Reading an antibody interface with holo-[acyl-carrier-protein] synthase

The target is holo-[acyl-carrier-protein] synthase from Caldicellulosiruptor bescii: MIFNIGIDVVEVDRFKDMKRFDEFLKRVFTSCELEYIKQKRYNPETIAGYFAAKEAVAKALSTGVVFCFKDIEIQKGKTGCPMVKLYNRAEALCFELGIKNIVVSISHQKSVAVAVAIAEK

The starting binder is an antibody Fv: VH: QVQLVQSGAEVKKPGSSVKVSCKASGYNITDYGISWVRQAPGQGLEYLGIIYSLIDTTNYNEKFKGRVTITADKSTSTAYMELSSLRSEDTAVYYCARTAFPDYYSPGPIYVWGQGTMVTVSS VL: DVVMTQSPLSLPVTLGQPASISCRSSQSLVPGKSPAQLYWFQQRPGQSPRRLIYKVSNRDSGVPDRFSGSGSGTDFTLKISRVEAEDVGVYYCMQFLQYPLTFGQGTKLEIK

Modelled complex:
């Protein structure tokens, strides 16, 4: 049963020549995510996709709950598709709401990244 | 040393808009969020919204969504709150406040406050 | 919205005596295993609010140790062990568990 859906659209150009780029990465992404982003040589499409995915997951969990960005981790699954790992407040909220799974899909072009997250009971 | 200095008092007619500025000094404005809170005369505190300019993310209190716009200009270290379609009920002191990024170790929100801006809406 | 309810709304106190302010939330402020998202502010007459206590019981820098916060779940208390003249003002609790951030109604502390 679907509990909720979150969608986010992010412009890729935000991450090309961004001021305070290193601080942005440090604030938003977990160490695991940063390792992957480094592997992709800081490709703006990759960064935009992961950022959109984190925001989509936050929306799918609740529009009112305050999350640390690092409480939502996007991981590369065994088939190469993105997977979601939750920590702290986001994890606790899932248990409280009876959410069993969150699936995410990311698509992007040169100019935009789009992410959809579905929270399932 | 860390300061938030707001623009001066304003008198406005119903139906108009007001834009209050909040200049941050003593730190980089992108390192923290800027929250906006108002206080009607003799009343309590009411949250309007927040901007995190490092990540260009805003959150608005749904009560004011559609009438409130919060922005920041990183080059001038200044945040702005614009409230449109003003009513007499919008008469209040408007505060900006520096707010830590949400994380496990931060002390949390709304630590350093501006001096407040009185906005009076009258016919 | 999370509703924050303070009591009393008016608190006359004799100098040097203790004061206690209660704050109750409409839902638990504890996000799983993390600290409760409850904060206390002081607003002296004619001034901007000042944060006193973060995450239930942690005093901010420069806050005298006569101020203490406690509580759990939905019930929280701010205590002043010995009220001084400079403590006059309005005290607010606030939650940061959910947007919108919401405040209690305020407790006006006065010297008798």
């Amino acid at each position: 049963m679907i509990f909720n859906i979150g969608i986010d659209v992010v412009e890729v150009d935000r991450f090309k020549d961004m001021k305070r780029f290193d601080e942005f990465l440090k604030r938003v992404f977990t160490s695991c995510e940063l390792e992957y982003i480094k592997q992709k040589r800081y490709n703006p499409e990759t960064i935009a996709g992961y950022f959109a995915a984190k925001e989509a997951v936050a929306k799918a969990l609740s529009t009112g709950v305050v999350f640390c960005f690092k409480d939502i981790e996007i991981q590369k699954g065994k088939t190469g598709c993105p997977m979601v790992k939750l920590y702290n407040r986001a994890e606790a909220l899932c248990f409280e709401l009876g959410i069993k799974n969150i699936v995410v899909s990311i698509s992007h072009q040169k100019s935009v990244a789009v992410a959809v997250a579905i929270a399932e009971k | 040393q860390v300061q938030l200095v707001q623009s001066g008092a304003e008198v406005k007619k119903p139906g108009s808009s007001v834009k209050v500025s909040c200049k941050a000094s003593g730190y980089n404005i992108t390192d923290y969020g800027i929250s906006w809170v108002r206080q009607a005369p003799g009343q309590g505190l009411e949250y309007l919204g927040i901007i995190y300019s490092l990540i260009d993310t805003t959150n608005y209190n749904e009560k004011f969504k559609g009438r409130v716009t919060i922005t920041a200009d990183k080059s001038t270290s200044t945040a702005y709150m614009e409230l449109s379609s003003l009513r007499s009920e919008d008469t209040a002191v408007y505060y900006c406040a520096r707010t830590a990024f949400p994380d496990y170790y931060s002390p949390g929100p709304i630590y350093v406050w501006g001096q407040g801006t009185m906005v009076t809406v009258s016919s | 919205d999370v509703v924050m309810t303070q009591s009393p709304l008016s608190l006359p106190v004799t100098l040097g005596q203790p004061a206690s302010i209660s704050c109750r939330s409409s839902q638990s402020l504890v996000p799983g295993k993390s600290p409760a998202q409850l904060y206390w502010f002081q607003q002296r007459p004619g001034q901007s609010p000042r944060r006193l206590i973060y995450k239930v019981s942690n005093r901010d820098s420069g806050v005298p140790d006569r101020f203490s916060g406690s509580g759990s779940g939905t019930d929280f208390t701010l205590k002043i062990s010995r009220v001084e003249a400079e403590d006059v003002g309005v005290y607010y609790c606030m939650q940061f568990l959910q947007y919108p951030l919401t405040f209690g109604q305020g407790t006006k502390l006065e010297i008798k």

At one side of the site, the heavy chain (VH) meets the target's Arg14, Arg20, Glu23 and Arg27, along with the aromatic Phe24 and Phe69. At the other, the light chain (VL) forms backbone hydrogen bonds with the target loop at Gly64 and Val66 and reaches Arg89 on a helix.

Binder residues always carry VH or VL, and unprefixed residues belong to the target. Numbering runs sequentially along each chain. All structures and outcomes here are computed, and none has been tested by experiment. Each mutant is made from and compared with the working design, the best so far.

Q: What happens when VL Gln37, in CDR-L1, is changed to Asp?

A: Predicted affinity rises, and this mutant becomes the working design. The glutamine only rests against Arg89, whereas aspartate forms a salt bridge with it, a likely source of the gain. VH Tyr105 also gains a hydrogen bond to Asn88 and VL Leu97 reaches Arg89, while VL Phe96 loses its contact with Val66.

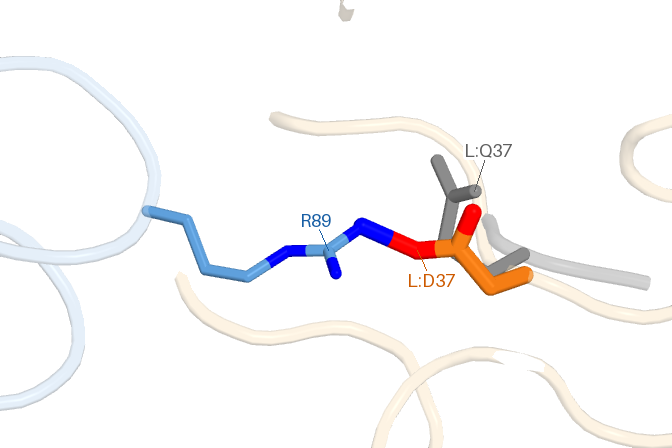
VL Gln37 to Asp beside Arg89, with the old side chain gray, the new one orange and the target blue. Dashes in these pictures mark polar contacts in a single prediction; some don't hold up in repeat predictions, and the text doesn't count them.

Q: How does VH Thr30 to Glu, in CDR-H1, fare?

A: It ranks about the same and is not kept. A hydrogen bond to Arg20 gives way to packing and a salt bridge. VH Asp31 already pairs with that arginine, so another acid may have little to add.

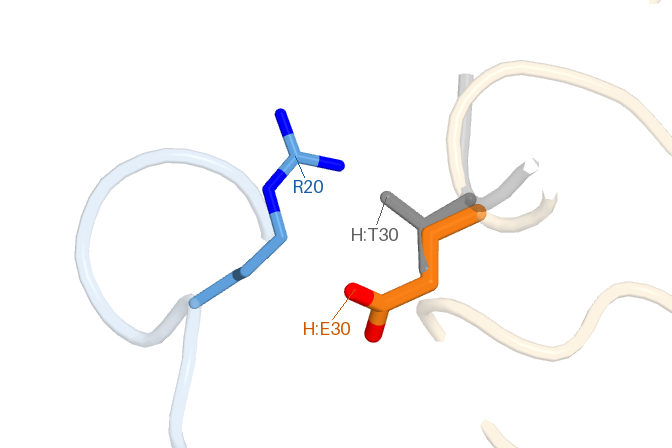
VH Thr30 to Glu beside Arg20.

Q: What comes of VL Pro31 to Leu, in CDR-L1?

A: The swap is predicted to be advantageous and is carried forward. Proline touches only Arg89, but leucine also lies against Val65, Ala92, Leu93 and Glu96. Its branched hydrocarbon probably covers a nonpolar patch between loop and helix. VL Phe96 regains Val66, and the bond from VH Tyr105 to Asn88 is lost.

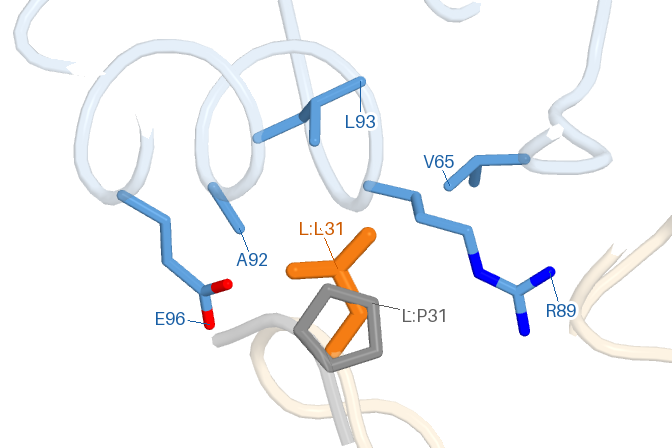
VL Pro31 to Leu among Val65, Arg89, Ala92, Leu93 and Glu96.

Q: What if VH Ile55 to Tyr, in CDR-H2, is combined with VL Leu31 to Lys?

A: The mutant ranks far worse and is set aside. It cannot be placed reliably on the target, so only the old contacts offer clues. VH Ile55 sits against Phe24 and Phe69 and has a backbone hydrogen bond with Arg14. Tyrosine may be too bulky there, and lysine brings charge to the largely nonpolar patch under VL Leu31. Either swap, or both, could be responsible.

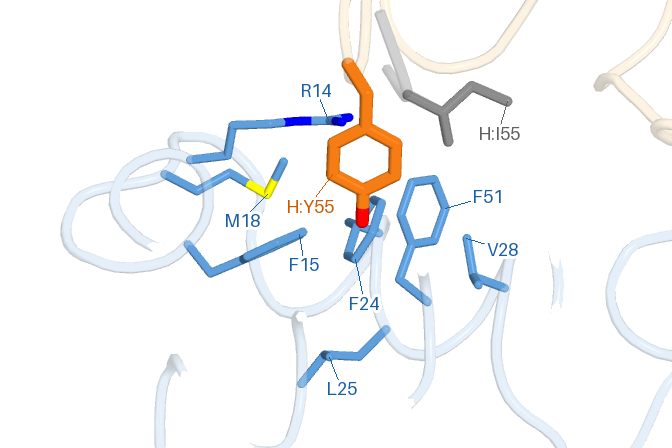
VH Ile55 to Tyr, laid onto the working design's pose, near Arg14, Met18, Phe24 and Phe51.

Q: How about VH Ile55 to Leu together with VL Gln98 to Asp, in CDR-L3?

A: This pair is predicted to be severely damaging and is dropped. Again no trustworthy model of the complex emerges. Leucine branches differently from isoleucine and might fit Phe24 and Phe69 poorly. VL Gln98 hydrogen-bonds to the Thr63 backbone and lies along Gly64 and Val65, a role that a shorter, charged aspartate may not fill. The two effects cannot be separated.

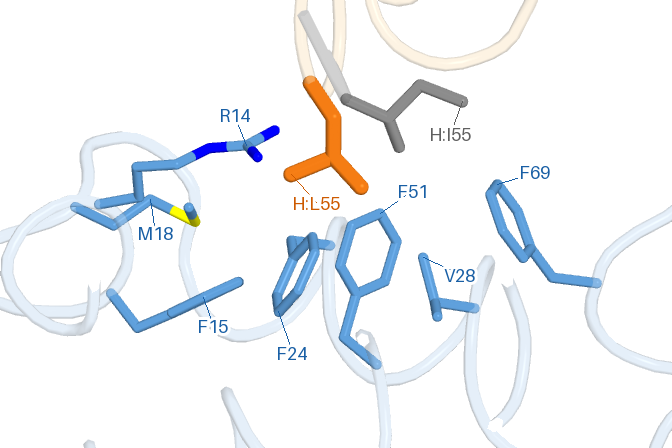
VH Ile55 to Leu near Arg14, Phe24, Phe51 and Phe69.

Q: What does VL Phe96 to Gly, in CDR-L3, do?

A: It is predicted to be tolerated, with no gain, so the working design stands. The ring leans on Val66, which glycine hardly reaches. VH Pro102 picks up Phe67, while VH Asn28 loses a hydrogen bond to Arg20 and VL Leu31 loses Val65. The ring appears to contribute little.

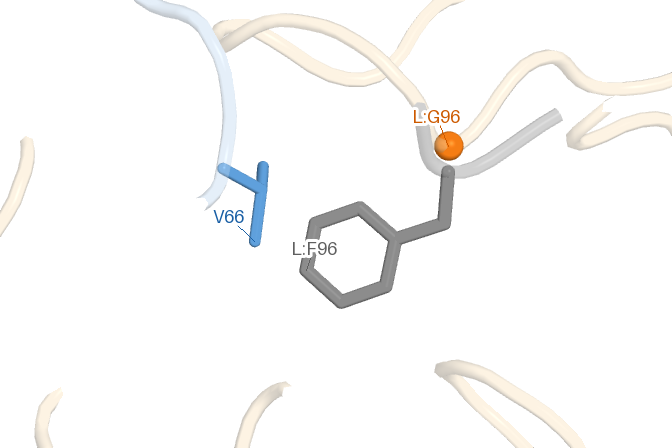
VL Phe96 to Gly beside Val66.

Q: Where does VL Asp37 to Lys rank?

A: It ranks worse, and aspartate stays. The salt bridge with Arg89 is replaced by two positive charges close together, and VH Asn28 loses its hydrogen bond to Arg20. With acid ahead of both amide and base, charge pairing is the simplest reading of this position.

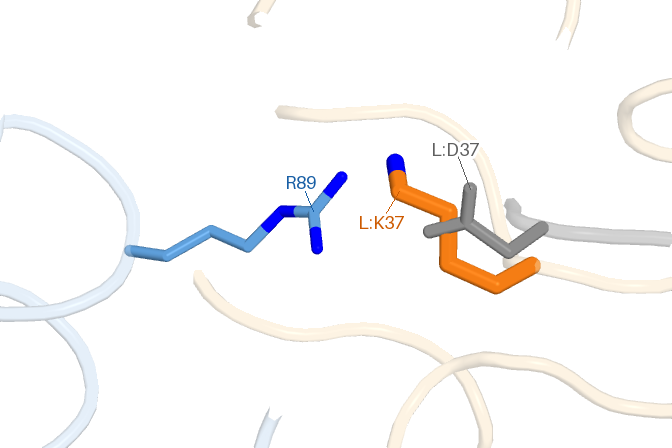
VL Asp37 to Lys beside Arg89.

Q: What follows from VH Asp31 to Tyr, in CDR-H1, plus VH Tyr104 to Asp, in CDR-H3?

A: Predicted affinity falls, and neither swap is kept. VH Tyr31 lies against Glu23 and Arg27, with a backbone hydrogen bond to the latter, but gives up the salt bridge to Arg20. VH Tyr104 touches Cys68, Asp71, Asn88 and Arg89 and hydrogen-bonds to Asp71, whereas aspartate there makes no lasting contact. VH Thr30 also loses its bond to Arg20, and VL Leu31 loses Val65. Either swap could account for the decline.

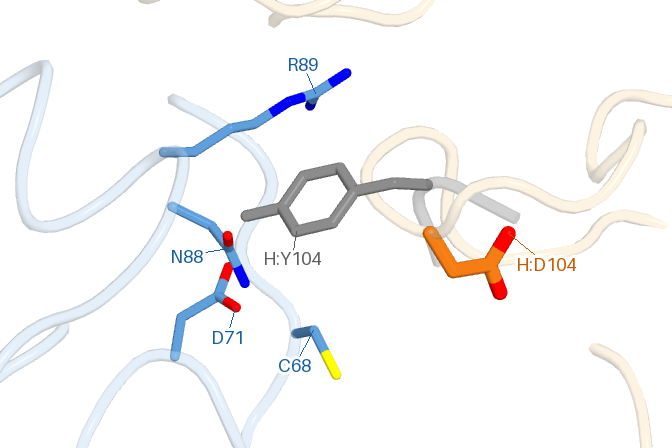
VH Tyr104 to Asp among Cys68, Asp71, Asn88 and Arg89.

Q: What follows from VH Asn28 to Asp, in CDR-H1, plus VH Tyr111 to Asp, in CDR-H3?

A: The pair is predicted to be helpful, and both swaps enter the working design. VH Asp28 still rests on Arg20 and turns a hydrogen bond into a salt bridge. VH position 111 has no stable target contact before or after. The bridge is the visible change, but neither swap is tested alone, so it cannot be given the credit.

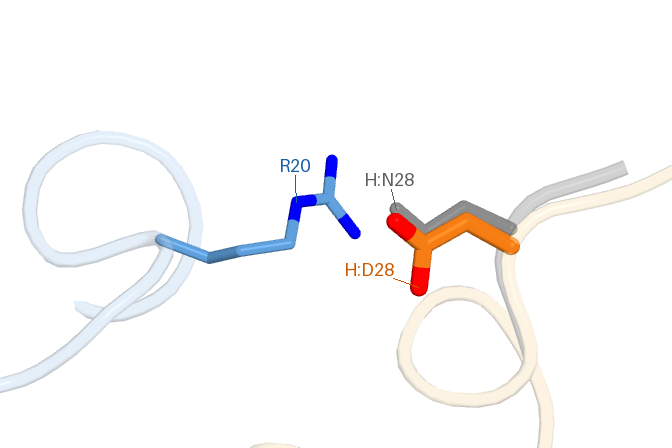
VH Asn28 to Asp beside Arg20.

Q: How does VH Thr30 to Glu fare in this new setting?

A: Predicted affinity is essentially unchanged, and threonine stays. Glutamate trades the hydrogen bond to Arg20 for simple packing, this time without a salt bridge. VH Tyr104 loses its hydrogen bond to the Cys68 backbone, and VL Leu31 loses Val65. In neither setting does the extra acid help.

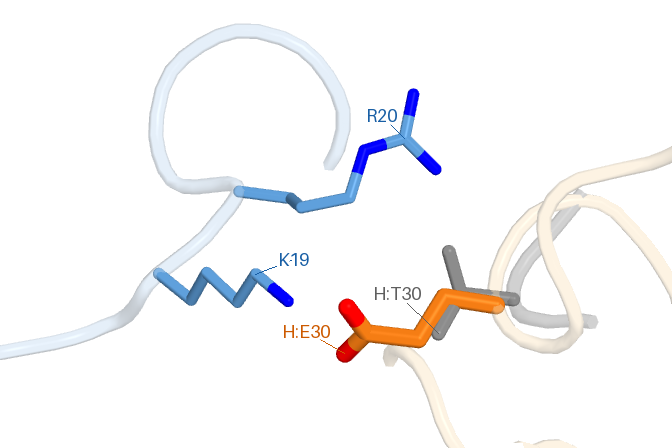
VH Thr30 to Glu near Lys19 and Arg20.

Q: What is the effect of VL Leu31 to Arg?

A: It is predicted to be harmful, so leucine remains. Arginine keeps Val65, Arg89 and Leu93 and forms a salt bridge with Glu96, but no longer touches Ala92. The bond from VH Tyr104 to the Cys68 backbone also goes. The new bridge apparently does not repay the loss of a snug nonpolar fit.

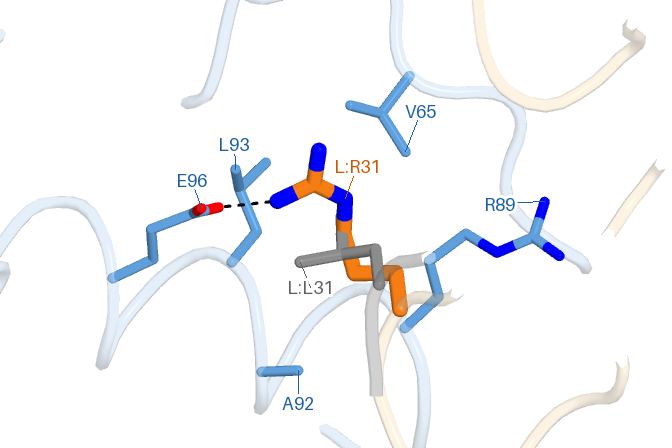
VL Leu31 to Arg among Val65, Arg89, Ala92, Leu93 and Glu96.

Q: And VH Asp31 to Gln?

A: This mutant ranks worse and is left behind. Glutamine hydrogen-bonds to Glu23 instead of pairing with Arg20. VH Thr30 loses its own bond to Arg20, and VH Asp28 ends up near the like-charged Glu23. Both replacements of VH Asp31 come with fewer links to Arg20, suggesting that this aspartate organizes the cluster.

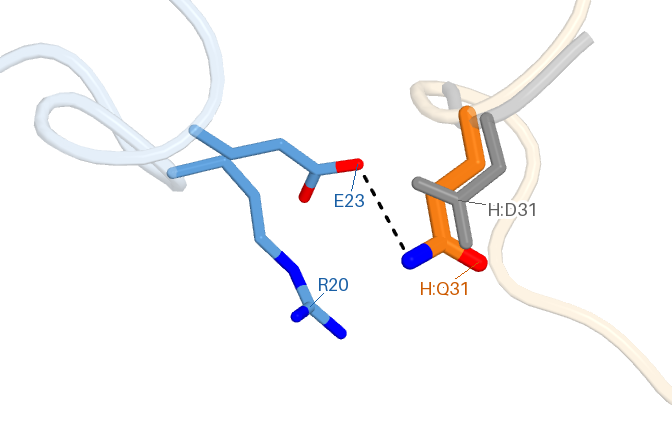
VH Asp31 to Gln with Arg20 and Glu23.

Q: What happens with VL Val30 to Ser, in CDR-L1?

A: The swap is predicted to be harmless but no better, and is not adopted. Neither side chain holds a contact with the target, which fits the flat result.

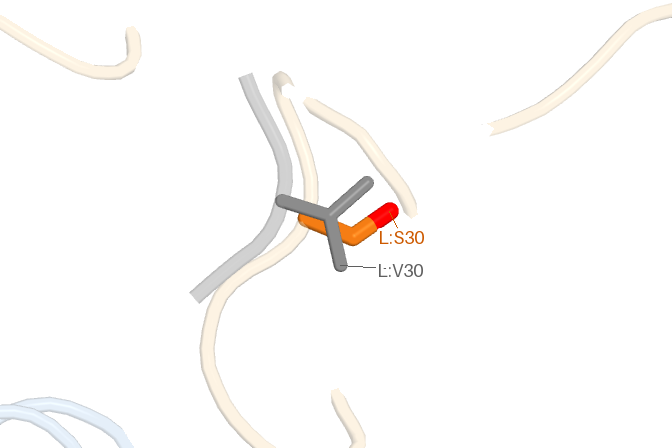
VL Val30 to Ser, with no target residue near enough to draw.

Q: How does VH Leu54 to Tyr, in CDR-H2, turn out?

A: Predicted affinity falls sharply, and leucine is retained. Leucine nestles against Glu23, Phe24 and Arg27, while tyrosine keeps only Arg27. The changes spread: VH Phe101 moves from Arg27 to Cys68, and VH Tyr104 loses its packing and hydrogen bond there. New contacts from VH Asp31 to Arg27 and VH Ile55 to Phe51 do not compensate. The larger ring probably cannot fit without shifting its neighbours.

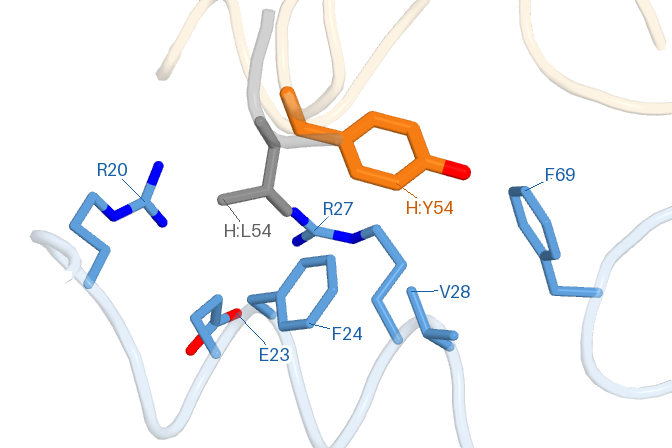
VH Leu54 to Tyr near Glu23, Phe24, Arg27 and Phe69.

Q: What about VL Phe96 to Ser?

A: It ranks level with the working design, which stays as it is. Serine only grazes Val66, where the ring packs. As with glycine, this suggests that a large side chain is optional here.

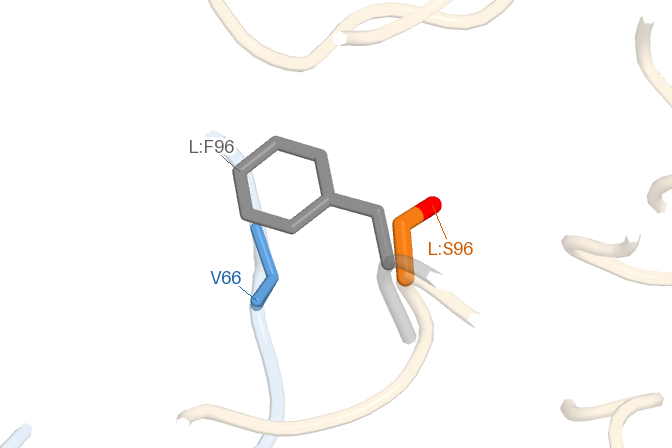
VL Phe96 to Ser beside Val66.

Q: What does VH Gly108 to Phe, in CDR-H3, bring?

A: It is predicted to be neutral and is not carried forward. Neither residue engages the target steadily. Elsewhere, VL Leu31 loses Val65 and Glu96, VL Ser34 loses a hydrogen bond to Arg89, and VL Lys55 comes near that arginine. These shifts look unfavorable, so the contacts do not explain the even outcome.

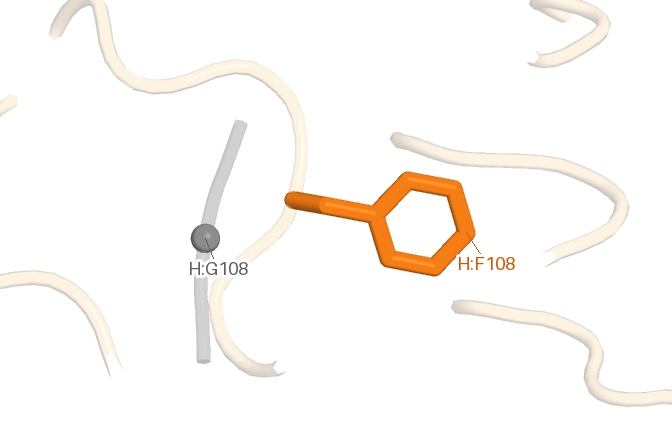
VH Gly108 to Phe, with no target residue near enough to draw.

Q: Where does VH Asp28 to Ile land?

A: It ranks about the same, and aspartate is kept. Isoleucine still lies against Arg20 but cannot form the salt bridge. That bridge therefore seems dispensable, a further reason not to credit it with the gain from the double swap at VH positions 28 and 111.

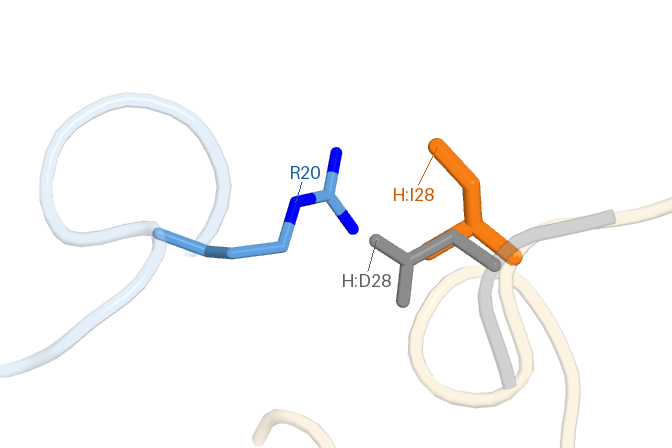
VH Asp28 to Ile beside Arg20.

The best design overall carries VL Gln37 to Asp, VL Pro31 to Leu, VH Asn28 to Asp and VH Tyr111 to Asp. It ranks far better than the start, and its interface is modelled with confidence.

Its sequence is: VH: QVQLVQSGAEVKKPGSSVKVSCKASGYDITDYGISWVRQAPGQGLEYLGIIYSLIDTTNYNEKFKGRVTITADKSTSTAYMELSSLRSEDTAVYYCARTAFPDYYSPGPIDVWGQGTMVTVSS VL: DVVMTQSPLSLPVTLGQPASISCRSSQSLVLGKSPADLYWFQQRPGQSPRRLIYKVSNRDSGVPDRFSGSGSGTDFTLKISRVEAEDVGVYYCMQFLQYPLTFGQGTKLEIK

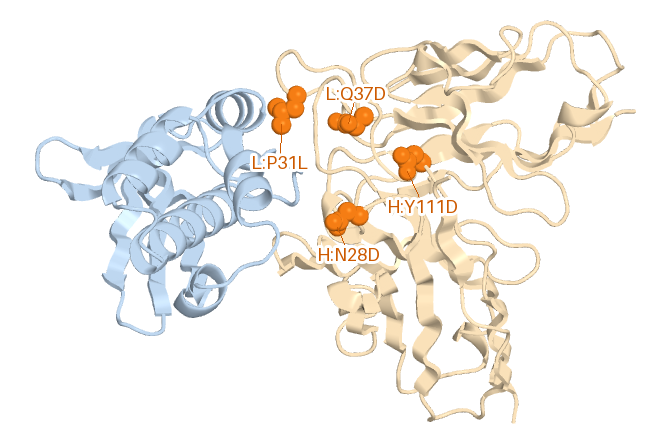
The whole final complex, with the target pale blue, the binder pale orange and side chains that differ from the start as orange spheres.

For this target, the predictions favor an aspartate at VL 37 facing Arg89, another at VH 31 facing Arg20, and leucines at VL 31, on the patch around Ala92 and Leu93, and at VH 54, against Phe24. They also support keeping VH Ile55 against Phe24 and Phe69, the aromatic VH Tyr104 by Cys68 and Asp71, and the amide of VL Gln98 by Thr63, though that evidence comes only from double swaps. In the model, VL Leu97 and VL Tyr99 hold the target loop through backbone hydrogen bonds.

VH positions 28, 30 and 108 and VL positions 30 and 96 tolerate the single swaps tried. The predictions argue against positive charge at VL 31 or VL 37, against removing the acid at VH 31, and especially against a bulky ring like tyrosine at VH 54.